User: The target is ribosome-binding factor A from Candidatus Berkelbacteria: MSHRQEKLSALFKKEISILIQETIPEEMGIVTLTELELTANIKEAKVYISLLDKSKEKEALKILNANSKGFQYFLGRKFRMKFTPKLIFLIDHGLDNIEKIDKILRKVSKK
The starting binder is a nanobody: EVQLVESGGGVVQPGGSLRLSCVASRIDFSYQNFAWYRQTPGNQRDWLATISDGSDTFYADSVKGRFTVSRDNAKNTVYLQMNSLRPEDTALYYCRDLLEGYWGQGTLVTVSS

Predicted starting complex, target first:
Amino acid sequence: MSHRQEKLSALFKKEISILIQETIPEEMGIVTLTELELTANIKEAKVYISLLDKSKEKEALKILNANSKGFQYFLGRKFRMKFTPKLIFLIDHGLDNIEKIDKILRKVSKK
Amino acid sequence: EVQLVESGGGVVQPGGSLRLSCVASRIDFSYQNFAWYRQTPGNQRDWLATISDGSDTFYADSVKGRFTVSRDNAKNTVYLQMNSLRPEDTALYYCRDLLEGYWGQGTLVTVSS
């Protein structure tokens, strides 16, 4: 990933996290952006999310993906991009997610 | 900058209906995502409904089946149709632009028992 793509990814993570918080109703609980994956040609951005309330995952994905064209338009205007990546929201799943969290907790607990 | 103006609030008896309007200006309306909220004194604003730029709709459980959100892109207007109103629906109702986070000033709905 180029330095330009790394900088863009960081800016997108910040703005998309705000859009998620503004769009997802409070009654669905906490929704966290865990990872953003830009393709090499910057045509797509896969946005991985995690929910505290796992029973709300399907509904949260439906809301975010239904609003994603508006998000794409907003990001394109804010960063003055000629071409803005399409946003695809996905749940951060499985054993890999659990292992990532466990590794983070062990690192933070070091003294 | 976005400007949002709600209207259509008023006094209605329980079981009645009202339609709220939210007119948006200075906006590419067809790309925007909107939500309706309401607020009672001493409480946070409660989410009621969301409508996407593609007219997909989402509702809070408390209003599902009674409230309907819709939009008319030609008129830059979002609507909230409220049926089977209850005293508990008495509140200040707001529309919100979800992309830039602007709020309207609100329109008061009073359901008197």
């Amino acid at each position: 990933m180029s330095h330009r793509q790394e900088k863009l990814s960081a800016l997108f993570k910040k703005e998309i996290s705000i859009l998620i918080q503004e769009t997802i109703p409070e009654e669905m609980g906490i929704v966290t952006l865990t990872e953003l994956e830009l393709t090499a040609n910057i045509k797509e951005a896969k946005v991985y999310i995690s929910l505290l309330d796992k029973s709300k995952e399907k509904e949260a994905l439906k809301i975010l993906n239904a609003n994603s064209k508006g998000f794409q338009y907003f990001l394109g205007r804010k960063f003055r991009m000629k071409f803005t990546p399409k946003l695809i929201f996905l749940i951060d799943h499985g054993l890999d997610n659990i292992e990532k969290i466990d590794k983070i907790l062990r690192k933070v607990s070091k003294k | 900058e976005v400007q949002l103006v709600e209207s259509g609030g008023g006094v209605v008896q329980p079981g009645g209906s009202l339609r709220l309007s939210c007119v948006a200006s200075r906006i590419d309306f067809s790309y925007q995502n909107f939500a309706w909220y309401r607020q009672t004194p001493g409480n946070q604003r409660d989410w009621l409904a969301t409508i996407s730029d593609g007219s997909d709709t989402f509702y809070a459980d408390s209003v599902k089946g009674r409230f309907t959100v819709s939009r008319d892109n030609a008129k830059n207007t979002v609507y909230l149709q409220m049926n089977s109103l209850r005293p508990e629906d008495t509140a200040l109702y707001y529309c919100r632009d979800l992309l830039e986070g602007y709020w309207g000033q609100g329109t008061l709905v009073t359901v008197s028992s």
Where do they meet?

Advisor: The site is a mostly helical surface spanning target residues L19 to M28 and E59 to R77, and all three CDRs and framework W47 reach it. Nanobody numbering here is sequential. All structures and binding outcomes come from calculation, not experiment.

User: Taking this nanobody as the template, what does N33Y do?

Advisor: It is predicted to diminish binding sharply. In CDR1, N33 rests against target N67 and hydrogen-bonds to it, backbone included. The tyrosine variant has no reliable placement, perhaps because the ring is too bulky there.

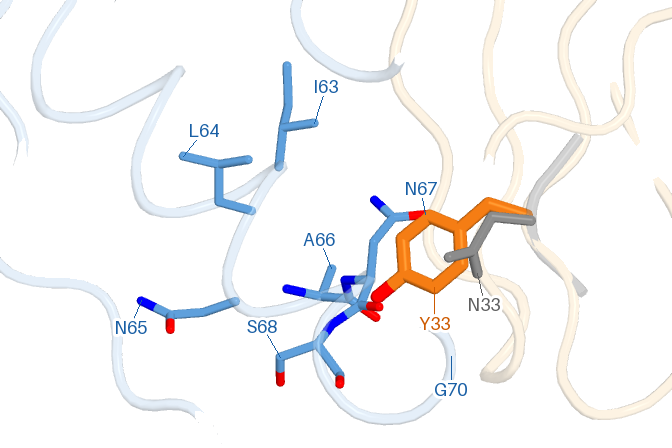
N33Y, overlaid on the template's pose near target A66, N67 and G70, with the old side chain gray, the new one orange and target residues blue. In every panel, a dashed line is a polar contact in that particular model; the text follows the consensus of the predictions, so the two can differ.

User: What about T50F in CDR2 with R96D, L98R and L99N in CDR3?

Advisor: Computed binding goes down steeply. In the template, T50 grazes target N67, R96 forms a salt bridge with target E22, L98 meets target T23, and L99 lies against target G70, F71 and F74. The variant finds no dependable pose. Charge reversal and the loss of nonpolar contact are plausible causes, but cannot be separated.

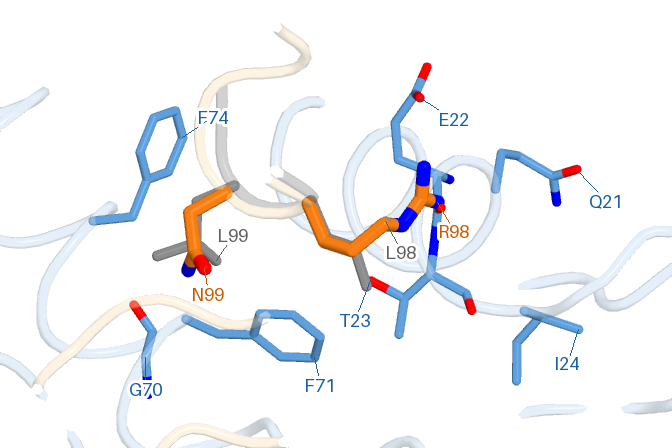
L98R and L99N, overlaid on the template's pose near target E22, T23, F71 and F74.

User: And Q32Y?

Advisor: The calculation favors it, so it joins the template. Q32 in CDR1 has no stable contact, whereas tyrosine reaches target Y73 and hydrogen-bonds to target R77. A ring with a polar tip seems to suit that pair, although binder D28 loses its close fit against Y73.

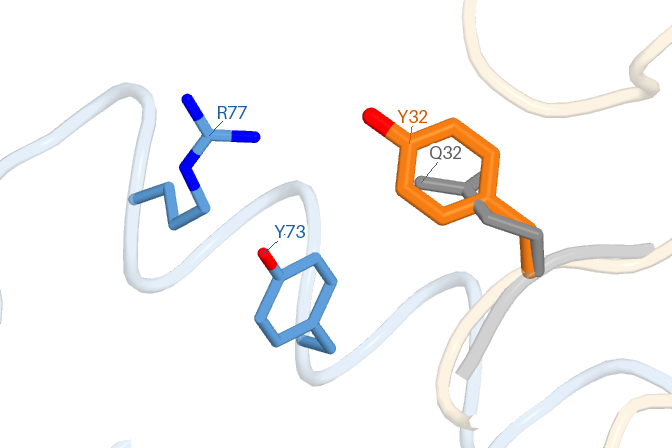
Q32Y with target Y73 and R77.

User: How does the neighboring Y31I fare?

Advisor: It is expected to reduce affinity greatly. Y31 leans on target Y73, and with isoleucine the complex cannot be placed with confidence. A short, branched chain probably cannot replace contact between two rings.

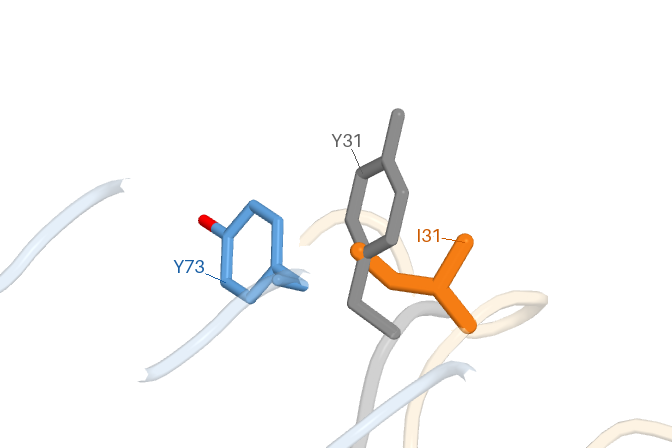
Y31I with target Y73.

User: What happens with F58Y?

Advisor: This edit is predicted to be very harmful. F58 in CDR2 covers target K62, I63 and A66, but tyrosine keeps only I63. Binder S52 also slips off target N67, while binder D53 gains a hydrogen bond to the backbone of target G70. The added hydroxyl may fit poorly on this largely nonpolar patch and shift the loop.

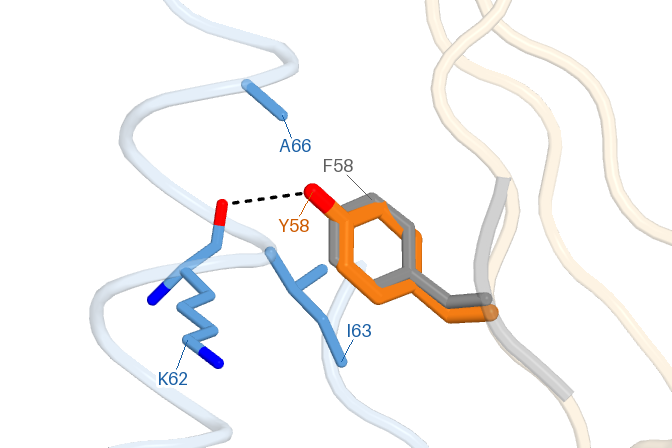
F58Y with target K62, I63 and A66.

User: Suppose N33P comes with S52A, D53V and T57A in CDR2?

Advisor: The combination is predicted to boost binding and becomes the template. P33 still touches target N67 without asparagine's hydrogen bonds, so those appear dispensable here. A52 keeps target A66 but leaves N67. Where D53 only brushes the target, V53 hydrogen-bonds to N67 through its backbone. Position 57 makes no lasting contact either way, and binder D56 loses A66. Compact nonpolar residues may settle better against this helix, but no single edit can take the credit.

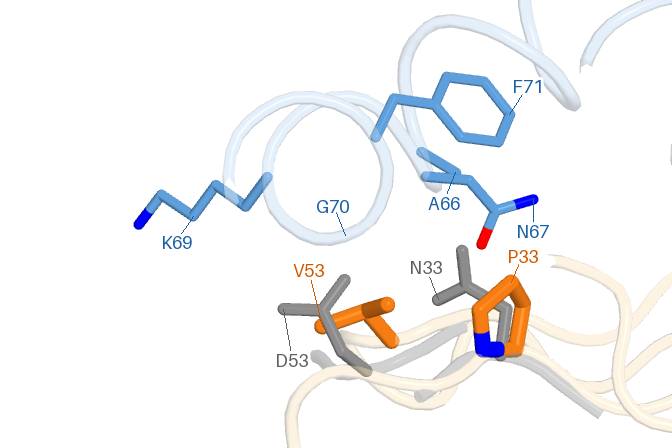
N33P and D53V with target A66, N67, K69, G70 and F71.

User: How about D28W, R96N, L98M and L99F together?

Advisor: The calculation strongly disfavors them. W28 in CDR1 preserves aspartate's hydrogen bond and contact with target Y73, M98 stays on target T23, and F99 adds target L19 to leucine's partners. However, N96 gives up the salt bridge to target E22.

Elsewhere, binder Y32 and D56 regain target Y73 and A66, respectively, but V53 loses its hydrogen bond, E100 leaves target F74, and binder D61 nears the like charge of target E27. The lost bridge is one suspect among several.

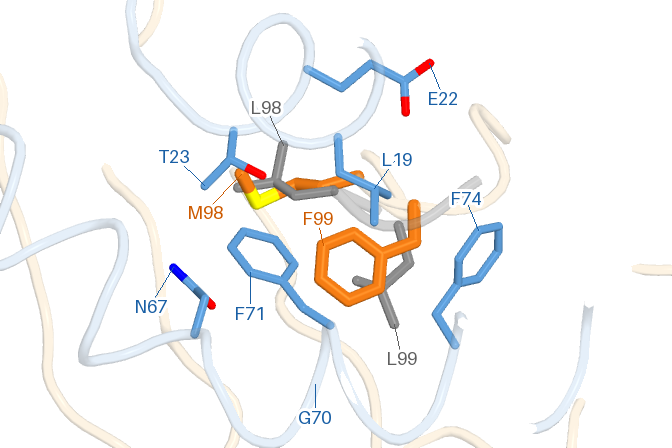
L99F and L98M with target L19, T23, F71 and F74.

User: What does S30K do?

Advisor: It is predicted to be harmless but no help, and the template keeps serine. Neither residue at this CDR1 position holds a contact with the target, which probably explains the indifference.

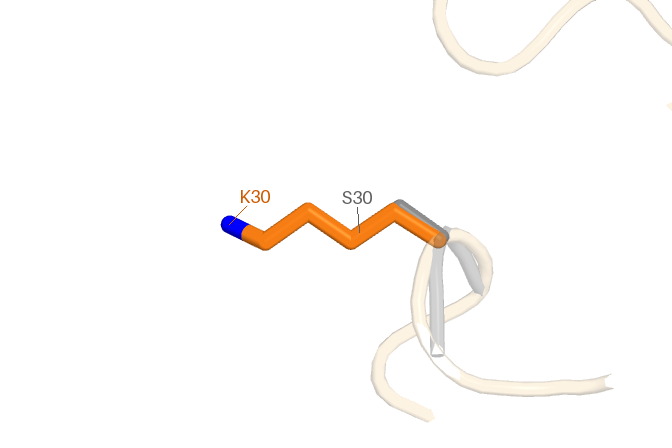
S30K, with no target residue close enough to draw.

User: And A52I?

Advisor: Computed binding falls a long way. A52 sits against target A66, while isoleucine meets target N67 instead, and binder V53 loses its backbone hydrogen bond to N67. The larger side chain probably pushes the loop out of position.

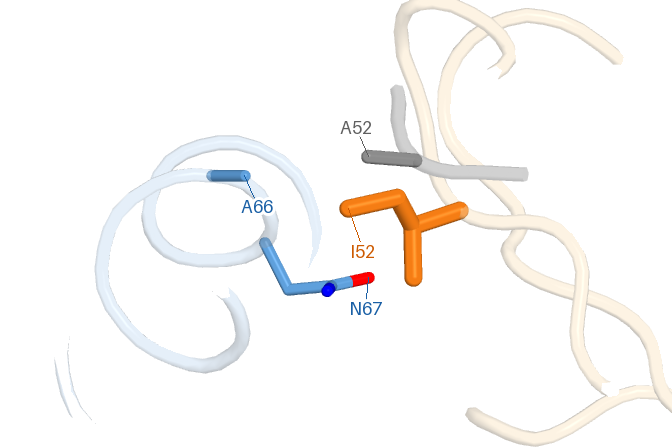
A52I with target A66 and N67.

User: What about D28N?

Advisor: Expected affinity hardly moves, so D28 stays. Aspartate lies against target Y73 and hydrogen-bonds to it, whereas asparagine only skims it, suggesting that this interaction contributes little.

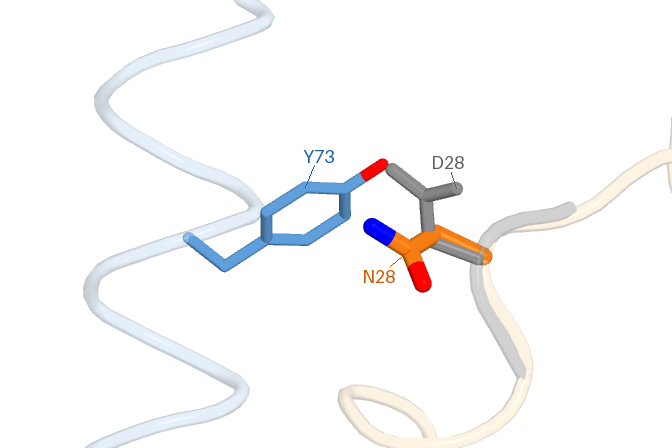
D28N with target Y73.

User: How does L99S compare with the template?

Advisor: It is predicted to diminish binding severely. Leucine spans target G70, F71 and F74, but serine reaches only F74. A small polar side chain likely leaves this hydrophobic patch poorly covered.

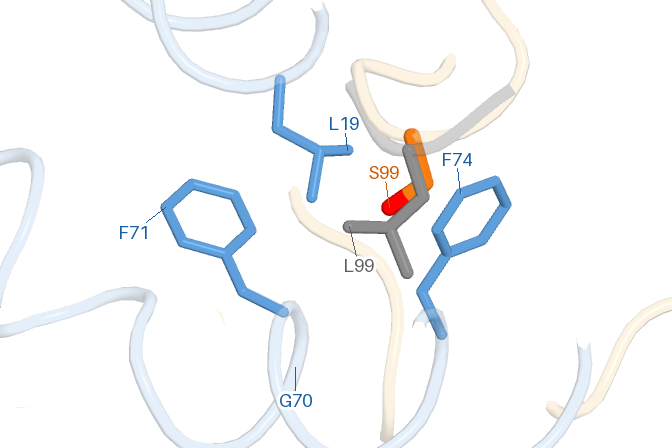
L99S with target L19, G70, F71 and F74.

User: And D28S?

Advisor: Computed binding is essentially level, and the template is unchanged. Serine keeps both the hydrogen bond and the close contact with target Y73, so the negative charge seems unnecessary.

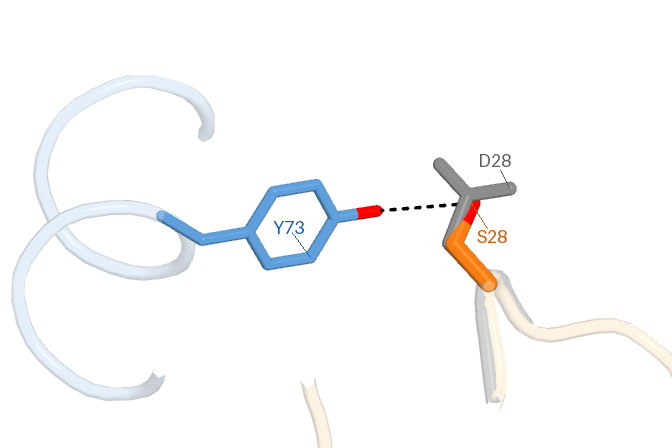
D28S with target Y73.

User: What does V53I do?

Advisor: The calculation disfavors it. Valine's backbone hydrogen bond to target N67 disappears, and isoleucine leans on target K69 instead. The extra carbon may draw the backbone away from its partner.

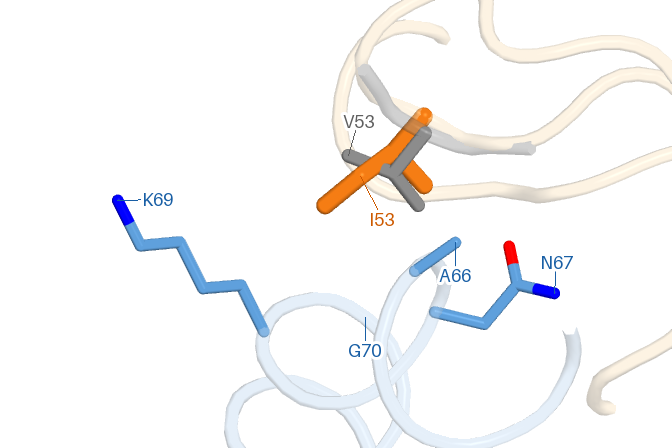
V53I with target A66, N67, K69 and G70.

User: And G54T, next door?

Advisor: It is expected to enhance affinity and enters the template. Glycine scarcely reaches target A66, but threonine nestles against it, and their backbones form a hydrogen bond. Binder V53 also gains close contact with target N67. Threonine may both fill a gap and steady CDR2.

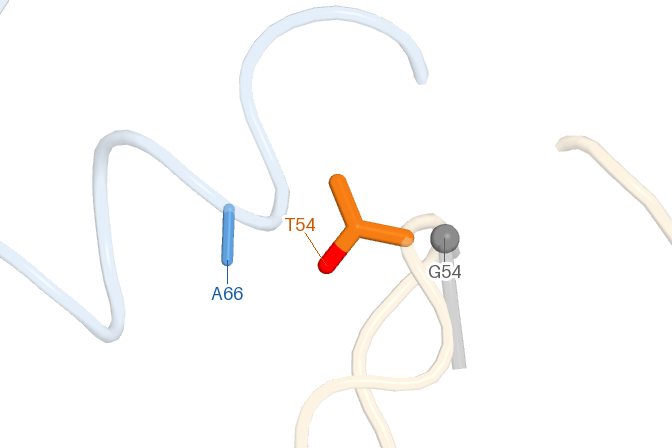
G54T with target A66.

User: What about D28E?

Advisor: It is predicted to be neutral and is not kept. In this template D28 simply rests against target Y73, and the longer glutamate does the same.

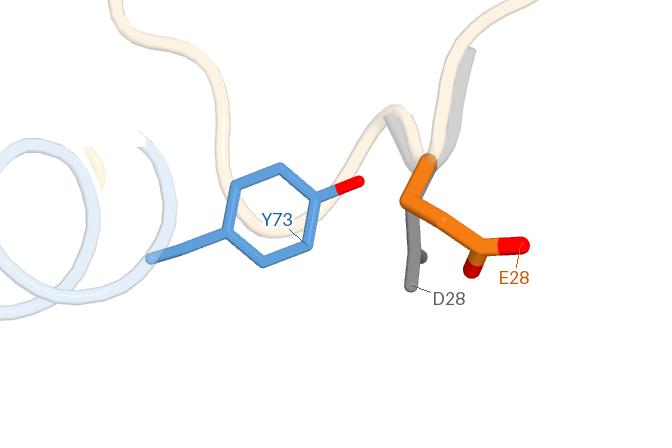
D28E with target Y73.

User: And Y59H?

Advisor: Computed binding stays about the same, so Y59 remains. This CDR2 tyrosine only brushes target E27 and E59, and histidine makes no persistent contact, so there is apparently little to lose.

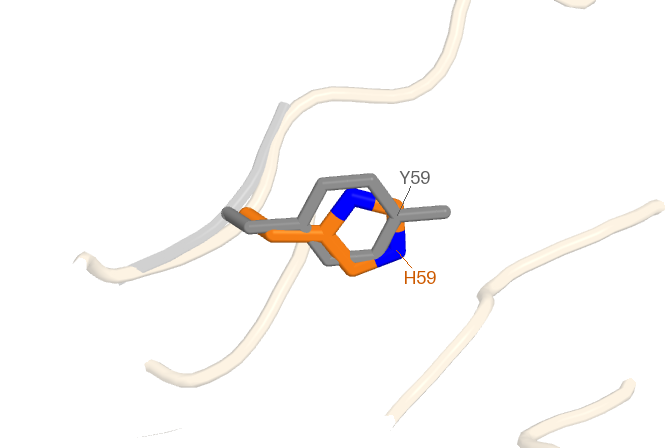
Y59H, with no target residue close enough to draw.

User: Which design comes out best overall?

Advisor: The template carrying Q32Y, N33P, S52A, D53V, G54T and T57A: EVQLVESGGGVVQPGGSLRLSCVASRIDFSYYPFAWYRQTPGNQRDWLATIAVTSDAFYADSVKGRFTVSRDNAKNTVYLQMNSLRPEDTALYYCRDLLEGYWGQGTLVTVSS
Its predicted binding is far better than the starting nanobody's, and its interface is modelled with confidence.

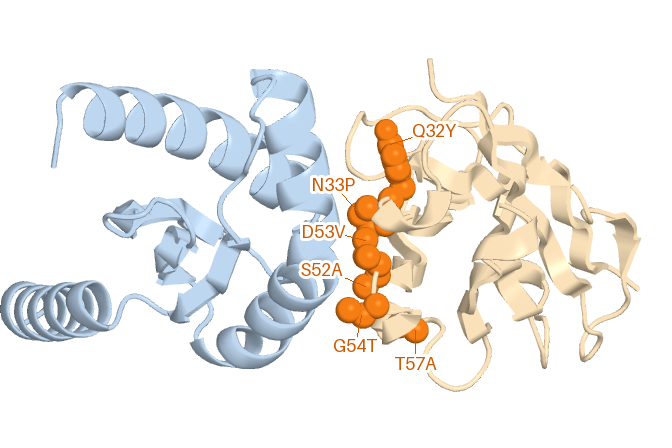
The final complex, with the target pale blue, the binder pale orange and side chains that differ from the start as orange spheres.

User: So what does this target want from a binder?

Advisor: The predictions favor nonpolar and aromatic cover on its helices: binder L99 on target G70, F71 and F74, F58 on target K62, I63 and A66, and Y31 on target Y73. Tyrosine is also favored at binder position 32, although its contacts do not persist in the final model.

Around target A66 and N67, they favor compact residues: binder P33, A52, V53 and T54, the last two making backbone hydrogen bonds. Binder R96 pairs with target E22, L98 meets target T23, E100 meets target F74, and W47 covers target P25 and E27, though none is tested alone.

Binder positions 28, 30 and 59 tolerate the single edits tried, with no computed gain. The predictions argue against extra bulk at 33, 52 and 53, a hydroxyl on the ring at 58, isoleucine in place of the ring at 31, and a small polar residue at 99.